# A helical minibinder on a hookworm SCP domain

The surface this binder covers is a long, largely nonpolar strip on an SCP domain-containing protein from the hookworm Ancylostoma. Helices and strands supply aliphatic, aromatic and cysteine side chains, while the target's N-terminal segment forms a partly charged rim. The 68-residue minibinder lays its first helix along the strip and reaches the edges with its second. All structures and outcomes here come from computed predictions, not from measurements of affinity.

Target sequence: MYRMKYSCEAESHAQQYISSCNVRGLPAHTHPGYKVNTHVLRNVRVDQIAAAQNAVVTWWGQLARFGMRSNMMFYNSETRRGNNNVLSWAKMAWWSNRNIGCSLQNCGSFYYIACMYSPGGNYVNQQVYQVGAVCSGCPAGQCDGQALCRW

Starting binder: QNYAKVRVARIYAEFLIRIAKKLKAEASSGEELEELSRRLRRLEKMKKKYEKMEEELEEEMERERRRQ

Here is the predicted structure of the unmutated complex.
Amino acid sequence: MYRMKYSCEAESHAQQYISSCNVRGLPAHTHPGYKVNTHVLRNVRVDQIAAAQNAVVTWWGQLARFGMRSNMMFYNSETRRGNNNVLSWAKMAWWSNRNIGCSLQNCGSFYYIACMYSPGGNYVNQQVYQVGAVCSGCPAGQCDGQALCRW
Amino acid sequence: QNYAKVRVARIYAEFLIRIAKKLKAEASSGEELEELSRRLRRLEKMKKKYEKMEEELEEEMERERRRQ
């Protein structure tokens, strides 16, 4: 698993992606070598820090809410789960993602948040990350019983 | 996966810190500035905590890799 770096290039792509406040986003050729997570928060009464935190918690929480096979293999079926997918979580957790950058836009009636990931992850028939025995890599007492360590 | 969680926590702390610094630079009142300064200090402390946890987990994972 590679150490991630916060990247100004990735951040610039994220900023461009959300800048028009068009939630349909931009085509892939505008951010070659990146994959994107997006989030819309329709509560603009919270500040930008809280809005960014809301996006991150929502993406990461996909695993707990919707689940994934314990072998962490990203099968093509993962892309076909509709609203019950873990695609945003998988990009965040992907072992080979190295460069991450994010941006947030206040679009008046909603916040629009994006993060860009390079090389991107979510490759069909590859693992999100290497799996050992349940909790074998966790510090003592920090296993949630679902092959994930607790924070 | 604990390393994966710690990795993302450190990176997203950096994102939140960048937002807080921007808001602090744009603050127009002393009360707003003090609140943003408190939040920024908390975020920096959280980032440092995750940096330390990340270092510890990298050492553990390296030991496991050598046994594999």

Each step places mutations in the template, the best design so far, and compares the variant with it.

## The patch around target Ile49

The first step is A20V/L23E. Binder Ala20 rests against target Ile49, and binder Leu23 against Gln48 and Ile49. The variant is predicted to be a weaker binder than the template, which is kept. Val20 retains the contact with Ile49, but Glu23 only grazes the leucine's former partners. Putting a carboxylate beside a nonpolar patch, near the target's Asp47, is a plausible cost, though the two mutations are not separated.

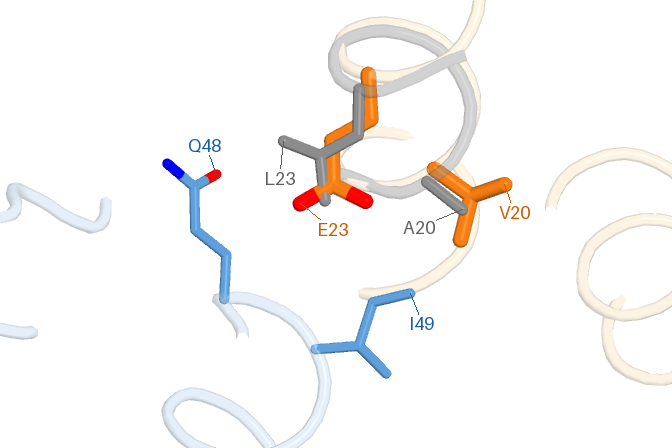
A20V/L23E beside target Gln48 and Ile49, with old side chains in gray, new ones in orange and target residues in blue. In every panel, a dashed line is a polar contact in that particular model; the description keeps to bonds found in a majority of the models.

## The central floor

K5E/F15W alters binder Lys5, which lies on target Trp60, and binder Phe15, which meets Ala52, Cys102, Ser103 and Ile113. Relative to the template, the variant is predicted to bind better, and both mutations are carried forward. Glu5 stays on Trp60. Trp15 gives up Ser103 but adds the target's Tyr6, Val56 and Cys115, while binder Tyr12 loses Cys102 and Glu14 loses Tyr6. The larger indole seems to span this hydrophobic floor more fully, making it the likelier contributor.

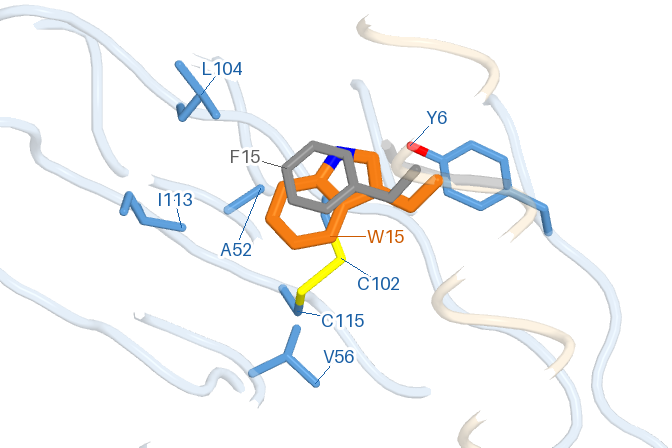
F15W among target Tyr6, Ala52, Val56, Cys102, Leu104, Ile113 and Cys115.

Next comes Q1N/Y12T. Binder Gln1 has no steady partner, and binder Tyr12 now leans on target Val56. With these mutations the modelled complex appears more stable, and the variant becomes the template. Asn1 lies against target Tyr129 and hydrogen-bonds to it through its own backbone, while Thr12 keeps Val56. The binder shifts, and its Arg7 gains a hydrogen bond to the backbone of target Met92. A smaller residue near Trp15 may let the helix settle, but the new N-terminal contact could matter as much.

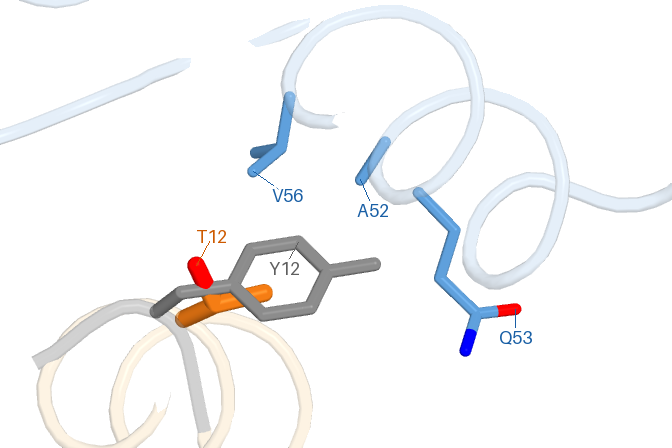
Y12T with target Ala52, Gln53 and Val56.

## The flanks and the Arg3 rim

In the template, binder Glu5 touches target Trp60, and binder Arg39 forms a salt bridge with Asp47 while resting on Ile49. E5S/R39F is predicted to be binding-neutral and is not retained. Ser5 still reaches Trp60, and Phe39 keeps Ile49 without the ion pair. Exposed salt bridges often yield little because water competes for both charges, although a bridge appearing between binder Arg18 and target Glu11 could also compensate.

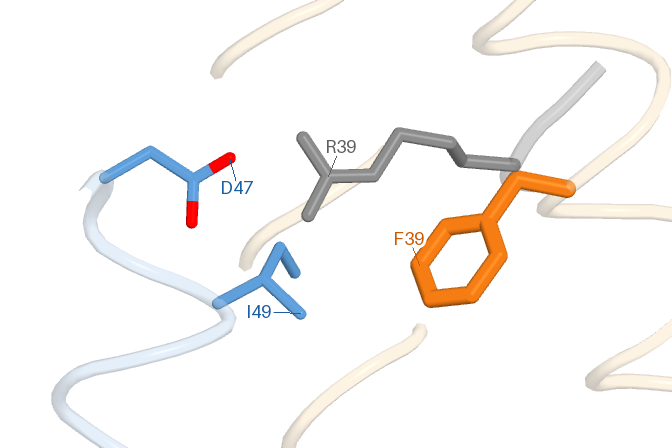
R39F beside target Asp47 and Ile49.

A4S/E54I changes two marginal binder residues: Ala4 brushes target Met1, Trp60, Ala93 and Tyr129, and Glu54 brushes Arg3. With this pair, predicted binding stays put, as does the template. Ser4 sits more firmly against Met1 and Tyr129, and Ile54 against Arg3. These added contacts may be too peripheral to count.

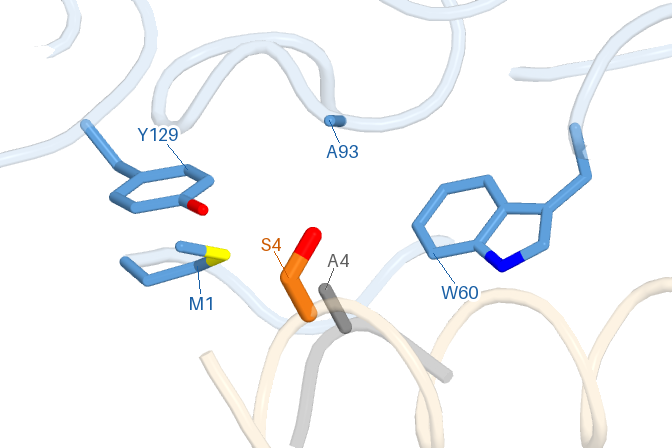
A4S among target Met1, Trp60, Ala93 and Tyr129.

R39H/E58V replaces the binder's Arg39, paired with target Asp47, and Glu58, paired with target Arg3. The variant is predicted to be about as effective a binder, and the template stands. His39 keeps only Ile49, and Val58 hardly reaches Arg3. Both bridges vanish, but binder Glu54 now pairs with Arg3 and binder Arg18 with Glu11, suggesting that surface charges can stand in for one another.

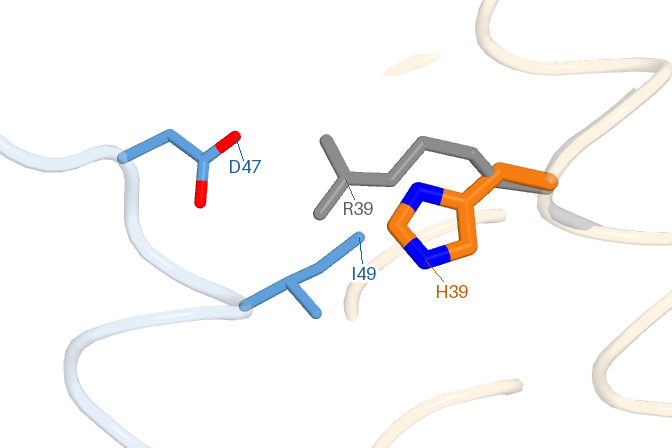
R39H next to target Asp47 and Ile49.

E54A/E58Y takes both binder glutamates, the loosely touching Glu54 and the bridging Glu58, away from target Arg3. Relative to the template, the variant is expected to bind about the same and is set aside. Ala54 has no lasting contact, Tyr58 lies against Arg3, and binder Glu55 takes up the salt bridge. Having several acids within reach may be what makes each dispensable.

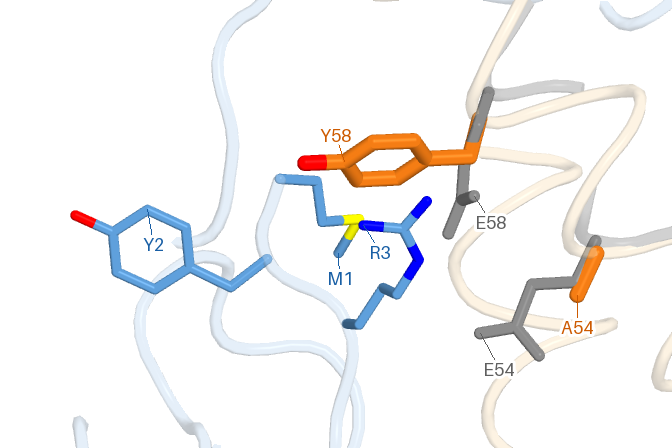
E54A/E58Y near target Met1, Tyr2 and Arg3.

E5R/E54M reverses the charge of binder Glu5, on target Trp60, and removes that of Glu54, at the fringe of Arg3. The computed complex appears as stable as the template, which remains. Arg5 lies on Trp60 and Met54 on Arg3. Arginine can make a cation–π interaction with tryptophan, but no net benefit emerges here.

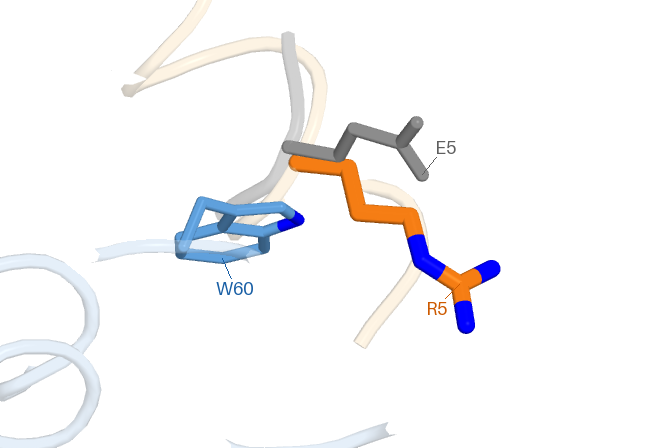
E5R against target Trp60.

## Along the first helix

Binder Val8 fits against target Trp60 and Met92, and binder Leu16 against Gln53. V8I/L16N is modelled as neutral for binding and is left behind. Ile8 keeps the valine's partners, so there seems to be room for another methyl group. Asn16 touches Ile49 instead, and binder Leu23 loses Gln48 and Ile49. That tolerated loss hints that the trouble with A20V/L23E lies in the introduced charge more than in the missing leucine contacts.

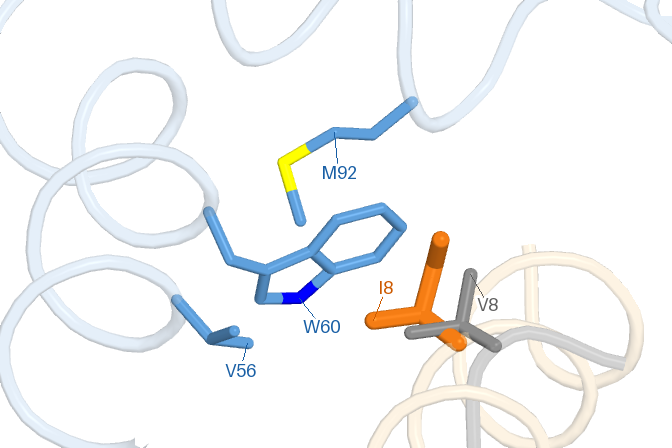
V8I with target Val56, Trp60 and Met92.

R7K/I19V shortens two well-connected binder residues. Arg7 contacts target Met1 and Met4 and hydrogen-bonds to the backbones of Tyr2, Met92 and Trp94, while Ile19 meets Gln48, Ile49 and Leu104. If both are changed, expected binding holds level, and the template is unchanged. Lys7 keeps Met4 and bonds to the backbones of Met92, Ala93 and Trp94, and Val19 loses only Leu104. An ammonium group can evidently serve this cluster of carbonyls too.

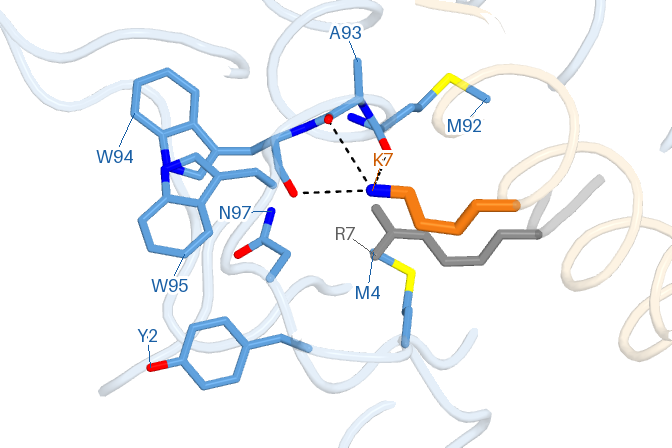
R7K among target Tyr2, Met4, Met92, Ala93, Trp94, Trp95 and Asn97.

Y3L/A4P concerns the start of the helix, where binder Tyr3 rests on target Met1 and Ala4 makes only glancing contacts. As a variant of the template, it is predicted to bind about equally well and is not adopted. Leu3 keeps Met1, and Pro4 meets Met1 and Tyr129, while binder Asn1 no longer rests against Tyr129. Proline is probably acceptable because a helix's first turn does not need its backbone NH for internal hydrogen bonds.

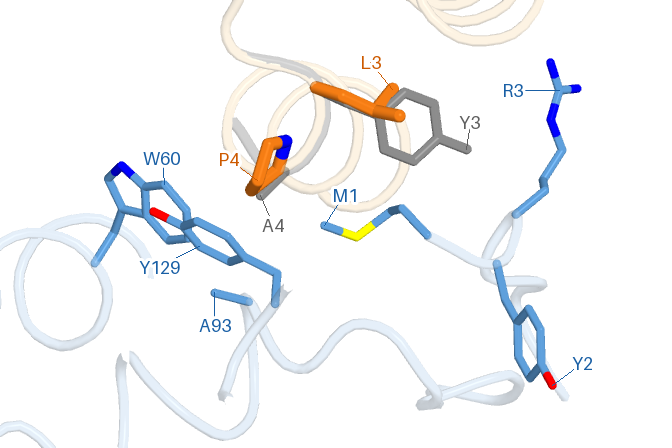
Y3L/A4P near target Met1, Tyr2, Arg3, Trp60, Ala93 and Tyr129.

In R18K/E55F, the outgoing binder residues are Arg18, lying along target Tyr6, and Glu55, just within reach of Arg3. The variant is predicted to bind much as the template does and does not replace it. Lys18 keeps Tyr6 and forms a salt bridge with target Glu11, whereas Phe55 finds no steady partner. This ion pair, too, seems to offer little net reward.

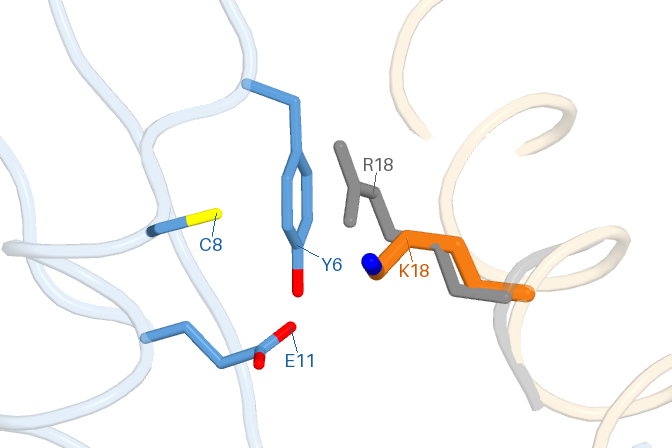
R18K beside target Tyr6, Cys8 and Glu11.

E5R/E14K reverses two binder charges, at Glu5 on target Trp60 and at Glu14, which skims Tyr6. The modelled complex appears no more or less stable, so the template is kept. Arg5 again lies on Trp60, and Lys14 remains marginal. Acidic, neutral and basic residues all seem to serve at position 5, which strengthens the inference that Trp15 accounts for the earlier predicted gain.

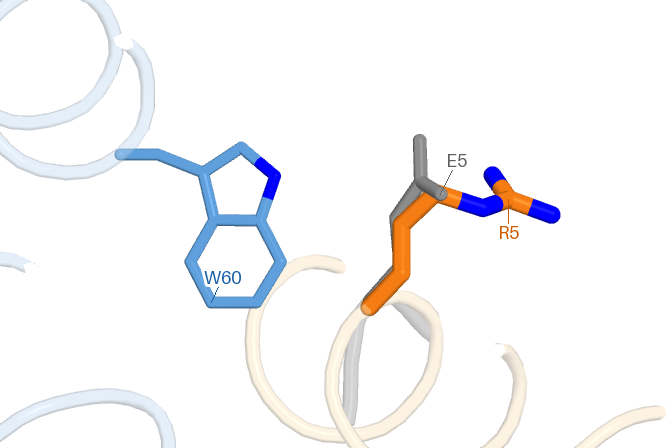
E5R beside target Trp60.

Y3N/I11V trims binder Tyr3, on target Met1, and binder Ile11, which sits among Met4, Lys5 and Ile100. The pair is computed to be binding-neutral and is not carried forward. Asn3 still touches Met1, and Val11 keeps Met4 and Ile100 while losing target Lys5. Preserving the more hydrophobic partners may be enough.

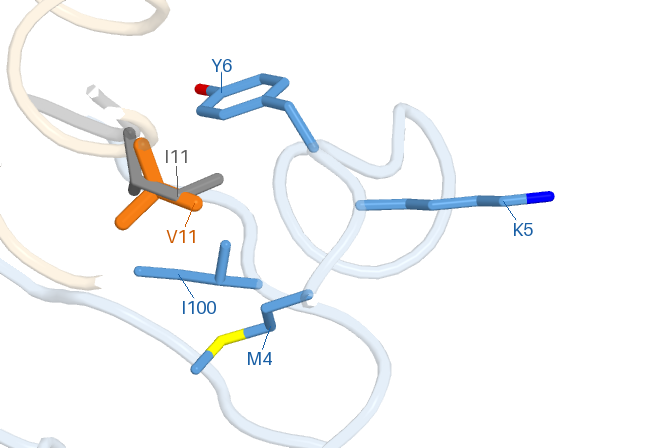
I11V with target Met4, Lys5, Tyr6 and Ile100.

R7M/R18I removes the binder's Arg7, with its hydrogen bonds to the target backbone, and Arg18, which lies on target Tyr6. With both replaced, predicted binding stays about where it is, and the template holds. The binder shifts, Met7 contacts target Arg3 and Met4 without those bonds, and Ile18 keeps Tyr6. Nonpolar contact and a lower cost of shedding water might offset the loss, but the contacts alone do not explain the result.

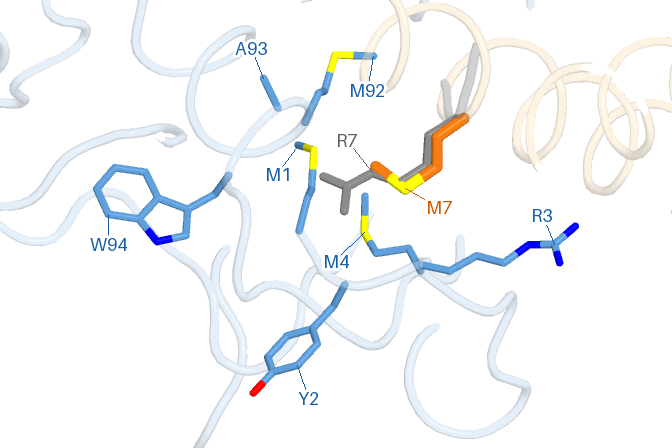
R7M among target Met1, Tyr2, Arg3, Met4, Met92, Ala93 and Trp94.

## The Asp47 and Ile49 edge

A20Y/R39N replaces binder Ala20, now only grazing target Ile49, and binder Arg39, which engages Asp47 and Ile49. The variant is predicted to be an equally effective binder, leaving the template in place. Tyr20 rests on Ile49, while Asn39 has no stable contact. The tyrosine may make up for the arginine, and its accommodation argues against simple crowding by Val20 in the first step.

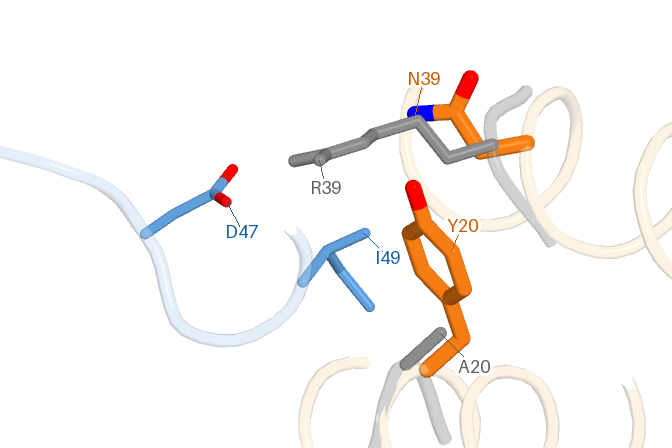
A20Y/R39N beside target Asp47 and Ile49.

## The assembled interface

The best design overall carries Q1N/K5E/Y12T/F15W. It is predicted to bind far better than the starting design, and its interface is modelled with confidence.

Final binder: NNYAEVRVARITAEWLIRIAKKLKAEASSGEELEELSRRLRRLEKMKKKYEKMEEELEEEMERERRRQ

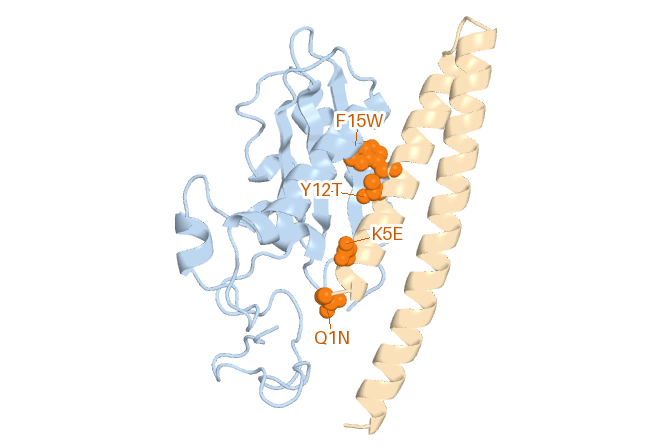
The whole final complex, with the target in pale blue, the binder in pale orange and side chains that differ from the start as orange spheres.

The predictions favor an interface carried by the nonpolar face of the binder's first helix. Position 15 suits a large aromatic, with tryptophan spanning target Tyr6, Ala52, Val56, Cys102, Ile113 and Cys115. A small threonine at position 12, against Val56, is favored together with Asn1 at target Tyr129. Binder positions 8, 11 and 19 accept valine or isoleucine, facing Trp60 and Met92, Met4 and Ile100, and Gln48 and Ile49, respectively. Position 7 takes a long side chain that reaches target Met4, with or without hydrogen bonds.

Binder positions 3, 4, 5, 14, 18, 39, 54, 55 and 58 appear permissive, and rearranging their rim contacts or salt bridges brings no clear predicted gain. The predictions favor keeping leucine at position 23 and avoiding A20V/L23E, whose likelier liability is an acid beside the target's Ile49 patch. Because every step changes two residues, these preferences for single positions remain inferences.